# A Nanobody on a Strand and Helix Surface: A Case Study in Recognition

The target is a short chain dehydrogenase-like proteobacteria domain-containing protein from Erythrobacter.

Target sequence: MTLAQYHVSDLPEGPLQASAVFFAGHLDAVREAMGKGDLVIVLPPAGPDHTDWRQSLARDLARDAAPTRVNVIGAGDETQCRALIGYLAGAKGVTGHYAQTHD

The binder is a nanobody, numbered here sequentially along its chain.

Starting binder sequence: DVQLVESGGGLVQAGGSLRVSCAASGRTSSIIAMGWFRQAPGKEREFVAAIAWSVNLAYYADSVKGRFTISRDSAKNTVYLQMNSLKPEDTAVYYCAAHTSNFIADVDEPSNYDYWGQGTQVTVSS

The predicted pose of the binder on its target:
């Protein structure tokens, strides 16, 4: 495994509650992880009502971490998730993106 | 704290199959990944497989790819290792381990796992 991952196993269903829990519970640890190198943040799968806060998160973290790359995925399907992480590991210049995999 | 109990070990002929299980109890909500390691007599403990808990993302040592499958039961705090096409060199004590840090960089590094089971013996005869 060549790309470091930060895994979040549980978030509330609603997008406001989920973003609040992420920022309160995970932001400091994520920023510490970004200090160690390129990172992919693995979030639980979520519907399109989560896209805005997840996209903004990816962009804001990437801006803060530059030149370190930071990307966010919503992890539904193992095969798609593995492929996306593999792609991100080799994709220099790809930063600040959010992608959702599906079951 | 997290407690891990392995089961399902035993004696099997080369070419055979065996499934080992690891049941987690205690503060299981802290588990981010579960791993299997093995140790043969006179050798260092070696990584076999790991699975990221929330997404079922599996990782395998090169020596077992295509033969072993790690999985978990979504309704239980149990991880399985299905071992097919077993060889005598797979003979070892198999240890289950739990990784409770959200940050995963070296899934194959034993020092990244906070909790360990007692191990289950798998013996593959010629």
């Amino acid at each position: 495994m060549t790309l470091a991952q930060y895994h979040v196993s549980d978030l509330p269903e609603g997008p406001l509650q989920a973003s609040a829990v992420f920022f309160a519970g995970h932001l400091d640890a994520v920023r510490e992880a970004m200090g160690k190198g390129d990172l992919v943040i693995v979030l639980p799968p979520a519907g399109p009502d989560h896209t805005d806060w997840r996209q903004s998160l990816a962009r804001d973290l990437a801006r803060d971490a530059a030149p370190t790359r930071v990307n966010v995925i919503g992890a539904g399907d193992e095969t798609q998730c593995r492929a996306l992480i593999g792609y991100l590991a080799g994709a220099k210049g790809v930063t600040g993106h959010y992608a959702q995999t599906h079951d | 704290d997290v407690q891990l109990v392995e089961s399902g070990g035993g004696l099997v002929q080369a070419g055979g199959s065996l499934r080992v299980s690891c049941a987690a109890s205690g503060r299981t909500s802290s588990i981010i990944a579960m791993g299997w390691f093995r140790q043969a007599p006179g050798k260092e403990r070696e990584f076999v497989a790991a699975i990221a808990w929330s997404v079922n993302l599996a990782y395998y040592a090169d020596s077992v790819k295509g033969r072993f499958t790690i999985s978990r039961d979504s309704a239980k705090n149990t991880v399985y290792l299905q071992m097919n096409s077993l060889k005598p060199e797979d003979t070892a004590v198999y240890y289950c381990a739990a990784h409770t840090s959200n940050f995963i960089a070296d899934v194959d590094e034993p020092s990244n796992y906070d909790y360990w089971g007692q191990g289950t013996q798998v013996t593959v005869s010629s």

Every structure and every binding outcome described here is computed; none has been measured.

## CDR3 and CDR2 over the strand and helix

Should the binder carry N102Y, its affinity for the target is predicted to fall steeply. In the parent, the starting design, N102 sits in CDR3 and lies against the target's Y6. Its backbone pairs with the backbone of the target's H7, and its side chain hydrogen-bonds to that same backbone. Tyrosine yields no reliable modelled placement. A likely reason is that it is bulkier and lacks asparagine's amide. The parent is kept.

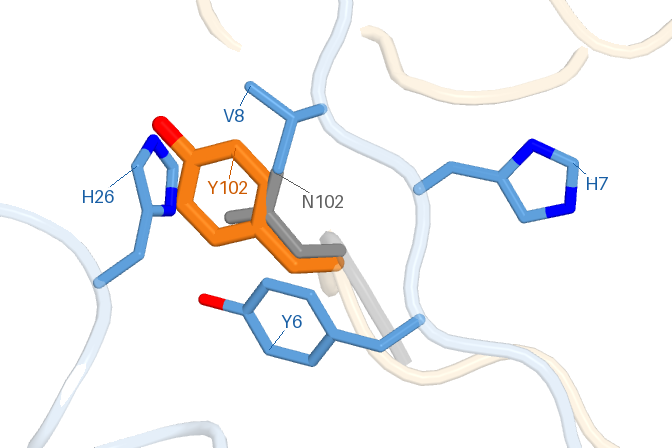
N102Y in close-up, with the old side chain in gray, the new one in orange and the target's Y6, H7, V8 and H26 in blue. Dashes in these pictures mark polar contacts in a single prediction; the text counts only contacts that most of the models share.

The binder is next altered by A58N, and its predicted grip on the target is loosened, plainly though not drastically. A58, in CDR2, uses its backbone to hydrogen-bond with the target's E78 and R82. In the variant, N58 keeps a hydrogen bond to R82 only. The polar side chain apparently does not make up for the lost link to E78. The parent again stands.

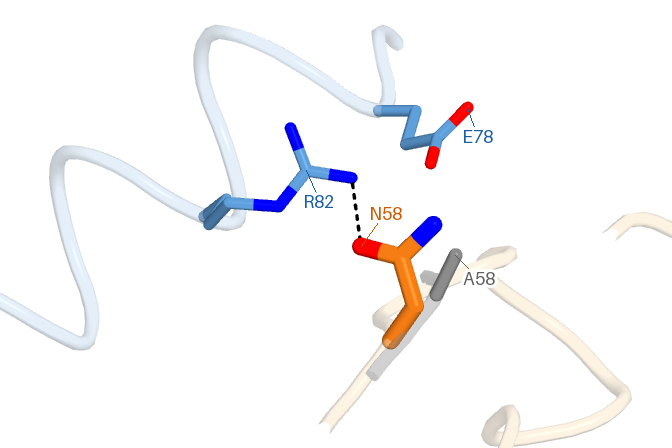
A58N in close-up, with the target's E78 and R82.

V55S/L57E/F103N is likely a setback, and a large one by prediction. In the parent, V55 rests on the target's A75 and L57 on its R82, while F103 reaches a pocket lined by the target's A4, A33, K36 and L39. None of the three replacements has a dependable modelled position. All three exchange nonpolar side chains for polar or charged ones, which probably suits these contacts poorly, but the variant cannot say which edit does the damage. It is set aside.

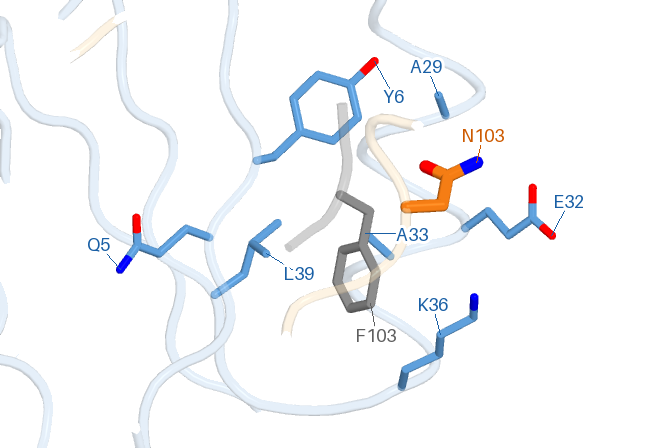
F103N laid onto the earlier design's pose, with the target's Q5, Y6, A29, E32, A33, K36 and L39.

## The end of CDR3 and the target's first residues

Introducing A105P/D108L/N112S is predicted to raise binding to the target. In the parent, A105 only grazes the target's M1 and A4, and neither D108 nor N112 makes a steady contact. Afterwards P105 lightly touches the target's T2, L3 and A4, and L108 lies against T2. The unedited D106 also gains packing and a hydrogen bond at T2, while S112 remains out of contact. The added contacts around T2 plausibly account for the gain, though the share owed to each edit is unknown. This variant becomes the parent.

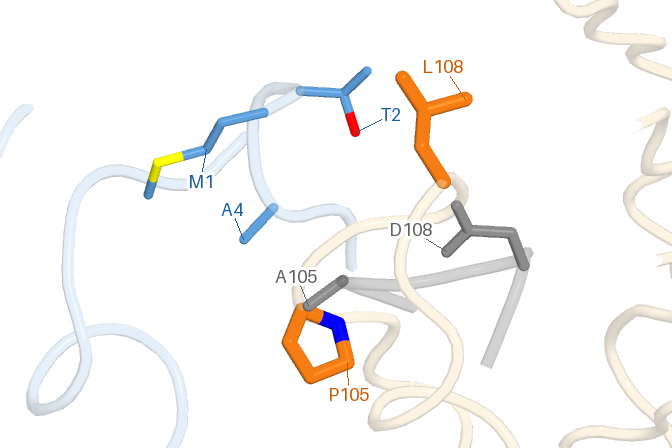
A105P and D108L in close-up, with the target's M1, T2 and A4.

Predicted binding to the target after I104N/D106L: sharply reduced. In the new parent, I104 pairs through its backbone with the backbone of the target's Q5 and rests its side chain on H7. D106 packs against the target's M1 and T2 and hydrogen-bonds to T2, including its backbone. The model gives no trustworthy position for either new residue. Leucine cannot replace the hydrogen bonds of the aspartate side chain, and asparagine is more polar than isoleucine; either change may be costly, and they are not separated here. The parent is unchanged.

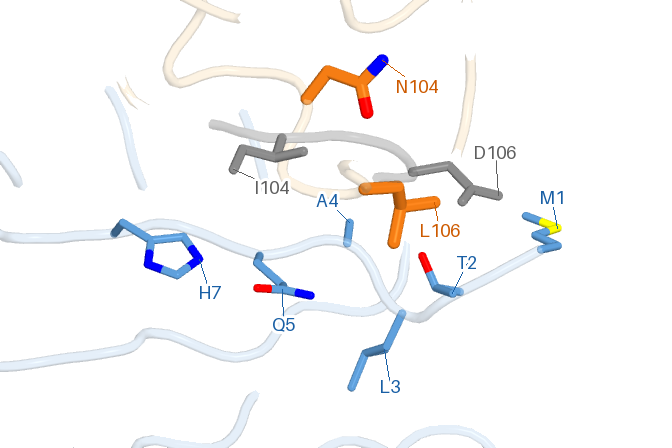
I104N and D106L laid onto the earlier design's pose, with the target's M1, T2, L3, A4, Q5 and H7.

Should the binder carry F103N alone, its affinity for the target is predicted to fall heavily. This isolates an edit seen earlier in a group of three. The parent's F103 fills the space between the target's A4, A33, K36 and L39, and asparagine finds no convincing place there. A small polar amide is probably a poor substitute for a broad aromatic ring on this largely nonpolar patch. The parent keeps its phenylalanine.

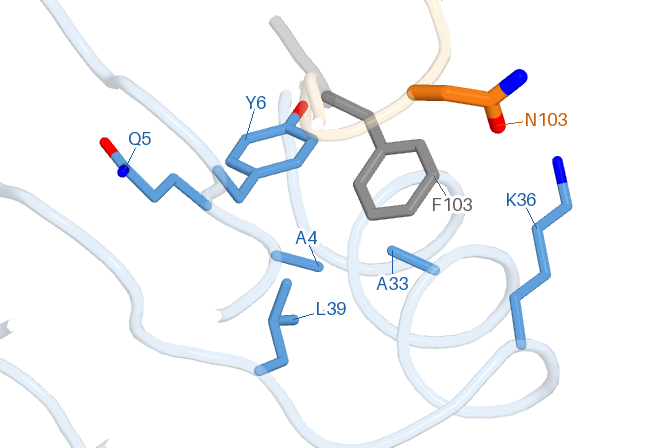
F103N laid onto the earlier design's pose, with the target's A4, Q5, Y6, A33, K36 and L39.

## CDR2 on the helix, CDR1 near H7

The binder is altered by L57Y/A58P, and its predicted grip on the target is loosened to a plain degree. L57 had lain against the target's E78, C81 and R82; Y57 instead meets R82, I85 and G86. P58 still packs on R82, but the backbone hydrogen bonds from position 58 to E78 and R82 are gone. Neighbouring V55 and N56 pick up helix contacts, while V55 leaves A75 and D106 stops packing on T2. Proline's limited capacity for backbone hydrogen bonding may contribute, but the two edits are not resolved. The parent remains.

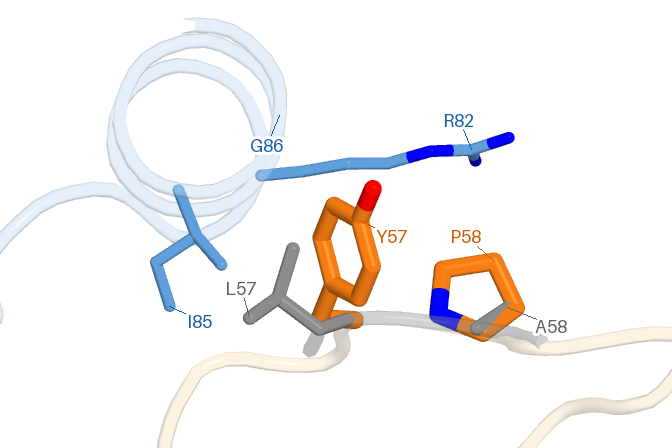
L57Y and A58P, with the old binder laid onto the new pose and the target's R82, I85 and G86.

I32V is likely a wash: predicted binding is about the same. I32, in CDR1, makes only a light contact with the target's H7, and V32 does likewise. The two side chains are both nonpolar and close in size, which fits the result. The backbone hydrogen bond from A58 to the target's R82 disappears in this model without a matching penalty, so that bond alone may not be decisive. The parent is not replaced.

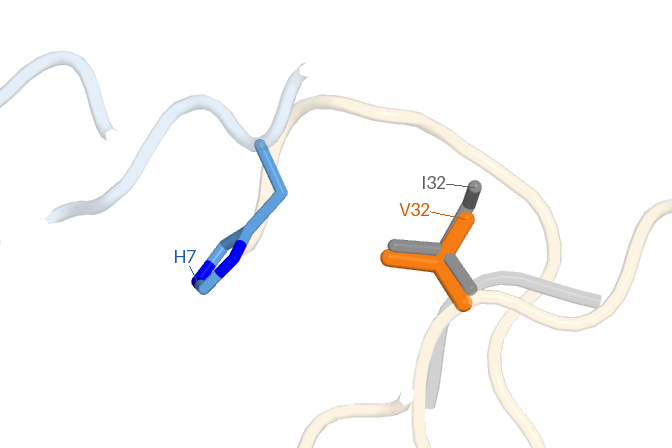
I32V in close-up, with the target's H7.

## The middle of CDR3 along the strand

Introducing I104R is predicted to lower binding to the target by a large margin. The parent's I104 combines backbone pairing to the target's Q5 with nonpolar packing on H7. R104 cannot be placed with confidence, so its new contacts are unknown. A long, positively charged side chain is probably unwelcome where a compact nonpolar one had fitted. The parent carries on with isoleucine.

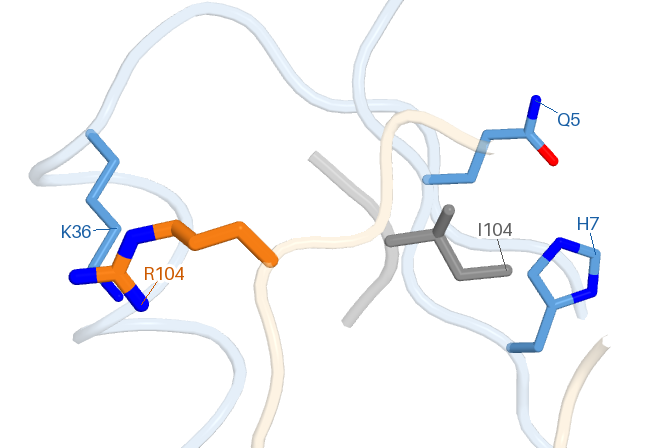
I104R laid onto the earlier design's pose, with the target's Q5, H7 and K36.

Predicted binding to the target after N102L/F103Q: greatly reduced. N102 had contacted the target's Y6 and hydrogen-bonded to H7 through both backbone and side chain, while F103 had packed on A4, A33, K36 and L39. Neither replacement settles into a credible modelled position. The pair removes a polar group at 102 and an aromatic ring at 103, reversing the chemistry of both sites, though their separate costs cannot be read from this variant. The parent stays in place.

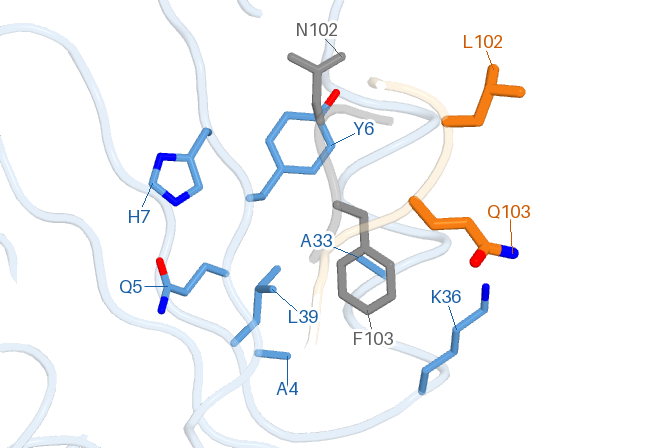
N102L and F103Q laid onto the earlier design's pose, with the target's A4, Q5, Y6, H7, A33, K36 and L39.

## CDR1 beside the CDR3 core

Should the binder carry A33F, its affinity for the target is predicted to rise. The binder's A33, in CDR1, makes no steady contact with the target; F33 packs on the target's H7. Around it, N56 comes to rest on E78 and Y59 on R82, while I104 moves its packing from H7 to Q5. The larger aromatic side chain probably helps by covering target surface that alanine cannot reach. This variant is the new parent.

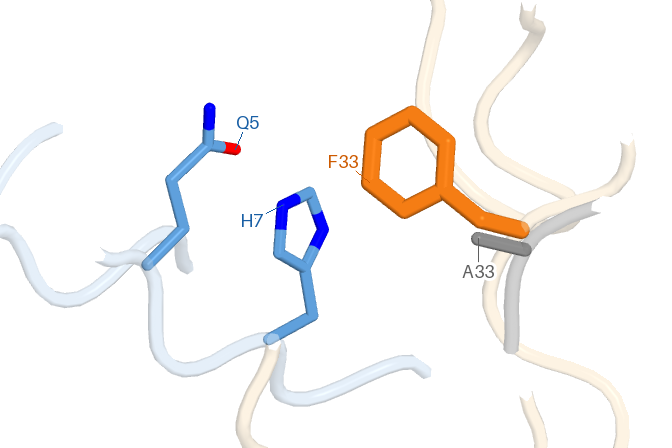
A33F in close-up, with the target's Q5 and H7.

The binder is altered by Y59W/F103E/I104T, and its predicted grip on the target is greatly loosened. In the parent, Y59 hydrogen-bonds to the target's Q5 and packs on R82, F103 occupies the A4, A33, K36 and L39 patch, and I104 both pairs with and packs on Q5. No replacement has a reliable modelled pose. Putting a charged group at 103 and a more polar one at 104 probably hurts, but Y59W cannot be judged separately. The parent is retained.

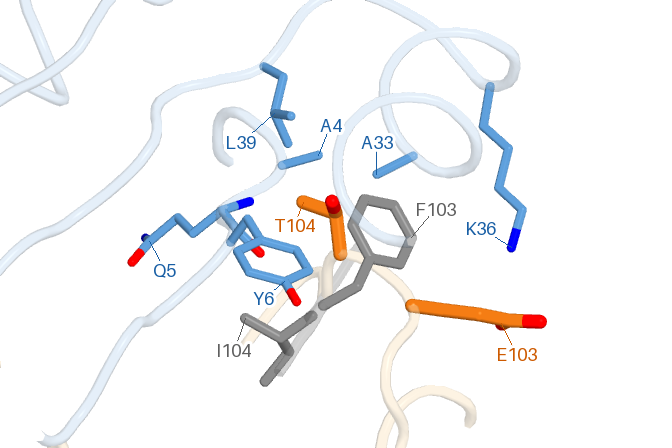
F103E and I104T laid onto the earlier design's pose, with the target's A4, Q5, Y6, A33, K36 and L39.

V55I/A58I is likely a wash, with predicted binding about the same. I55 still packs on the target's A75, and I58 still makes backbone hydrogen bonds to E78 and R82. Both edits enlarge a nonpolar side chain while preserving the listed contacts, a reasonable explanation for the small effect. The parent continues unaltered.

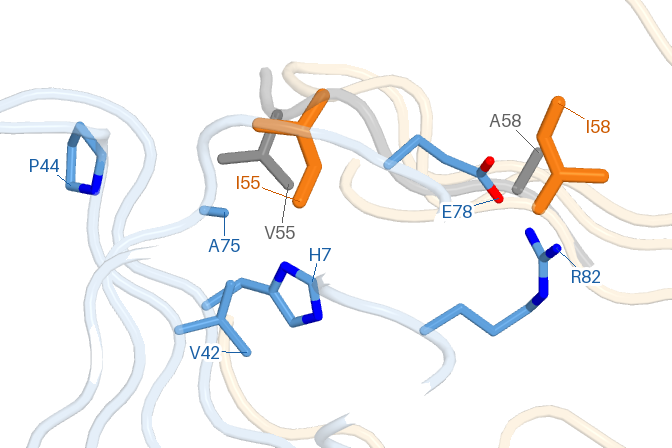
V55I and A58I in close-up, with the target's H7, V42, P44, A75, E78 and R82.

Introducing H99R/F103W is predicted to raise binding to the target. Position 99 has no steady target contact before or after. W103 packs on the target's A33 and K36, whereas F103 had also reached A4 and L39; meanwhile the binder's F33 gains contact with Q5. Tryptophan preserves a large aromatic surface at 103, but the contacts do not clearly explain the improvement, nor can it be divided between the edits. This variant becomes the parent.

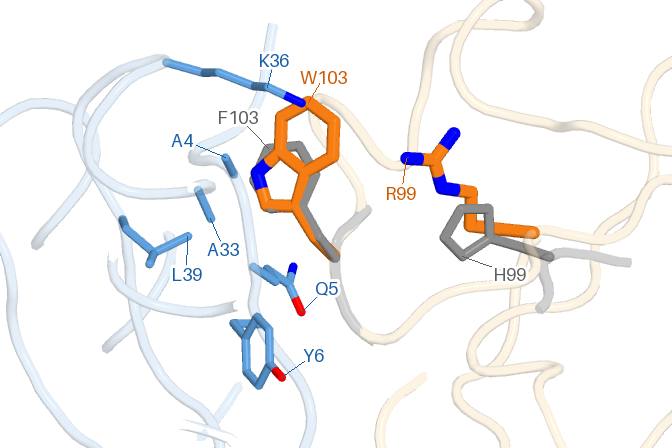
H99R and F103W in close-up, with the target's A4, Q5, Y6, A33, K36 and L39.

## D106 and its surroundings

Predicted binding to the target after D106F: severely reduced. The parent's D106 packs on the target's M1 and T2 and hydrogen-bonds to T2, including its backbone. F106 still packs on T2, but the hydrogen bonds and the M1 contact are lost. The aromatic ring evidently does not compensate in the model for the missing polar interactions. D106 is kept in the parent.

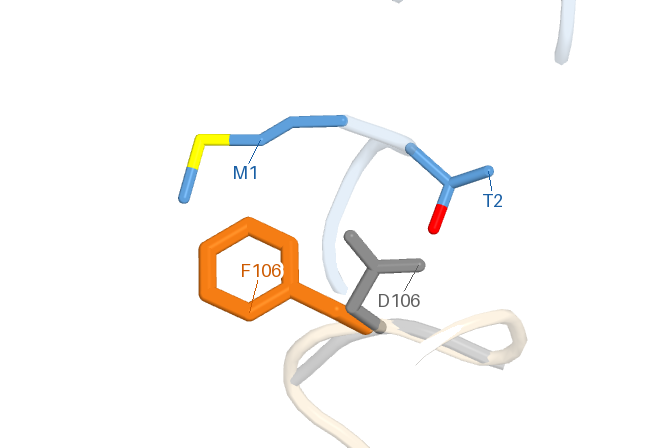
D106F in close-up, with the target's M1 and T2.

Should the binder carry W103N/D106N/L108E, its affinity for the target is predicted to drop sharply. N103 touches the target's Y6 and A33 but no longer K36. N106 retains one hydrogen bond to T2, without the packing or the bond to T2's backbone, and E108 still packs on T2. F33 also loses Q5, and V107 loses its backbone hydrogen bond to T2. The loss of the aromatic ring at 103 is a probable contributor, though the three effects remain entangled. The parent holds.

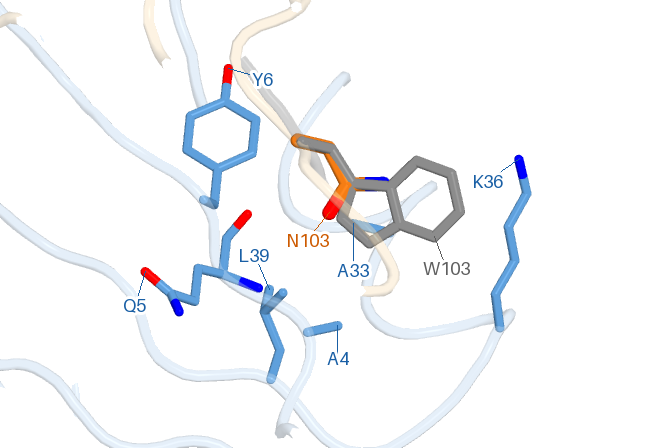
W103N in close-up, with the target's A4, Q5, Y6, A33, K36 and L39.

The binder is altered by L57D/D106G, and its predicted grip on the target is greatly loosened. L57 had packed on the target's C81 and R82, and D106 had held M1 and T2. Neither new residue has a dependable modelled position. Glycine has no side chain with which to replace aspartate's hydrogen bonds, a likely part of the loss; the effect of L57D is not isolated. The parent is not displaced.

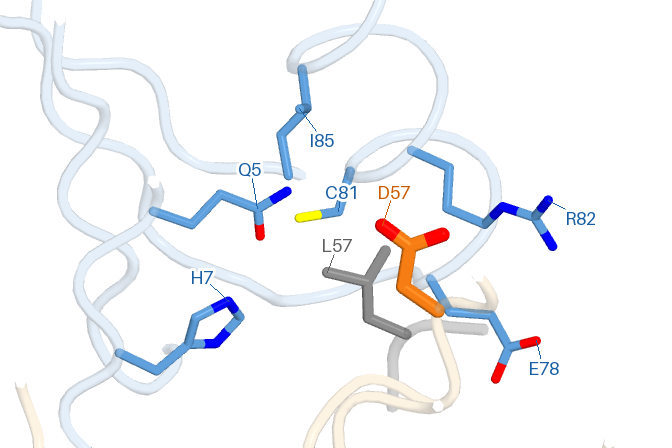
L57D in close-up, with the target's Q5, H7, E78, C81, R82 and I85.

The best design overall is therefore the parent that carries A33F, H99R, F103W, A105P, D108L and N112S, predicted to bind far more strongly than the starting nanobody.

Final binder sequence: DVQLVESGGGLVQAGGSLRVSCAASGRTSSIIFMGWFRQAPGKEREFVAAIAWSVNLAYYADSVKGRFTISRDSAKNTVYLQMNSLKPEDTAVYYCAARTSNWIPDVLEPSSYDYWGQGTQVTVSS

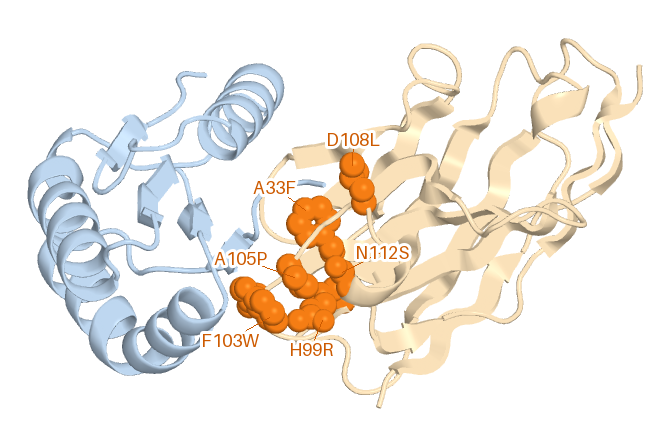
The whole final complex, with the target in pale blue, the binder in pale orange and the side chains that differ from the start as orange spheres.

## What this target wants from a binder

The predictions favor a CDR3 that runs along the target's Q5 to H7 strand with a different chemistry at each position. Position 102 favors asparagine, whose side chain and backbone both bond to H7; tyrosine alone is strongly disfavored. Position 103 needs a large aromatic side chain over the target's A33 and K36. Phenylalanine serves and tryptophan is compatible with improvement, while asparagine alone is very costly. Position 104 favors nonpolar isoleucine, and arginine alone is a severe loss.

Near the target's first residues, position 106 favors aspartate, which joins packing to hydrogen bonds at T2; phenylalanine alone fails badly in prediction. Leucine at 108 adds contact with T2, but its benefit was seen only alongside other edits.

In CDR1, phenylalanine at 33 is favored for its reach to H7, and position 32 accepts either isoleucine or valine. In CDR2, nonpolar residues suit 55 and 58, where isoleucine at both is tolerated and asparagine at 58 is not favored. Leucine at 57 is the safest choice on the helix, though its replacements were never tried alone. Y59 bonds to Q5 and packs on R82, but its own importance is likewise unresolved.

The main thing to avoid is a polar or charged side chain at 103 or 104, or the loss of aspartate at 106.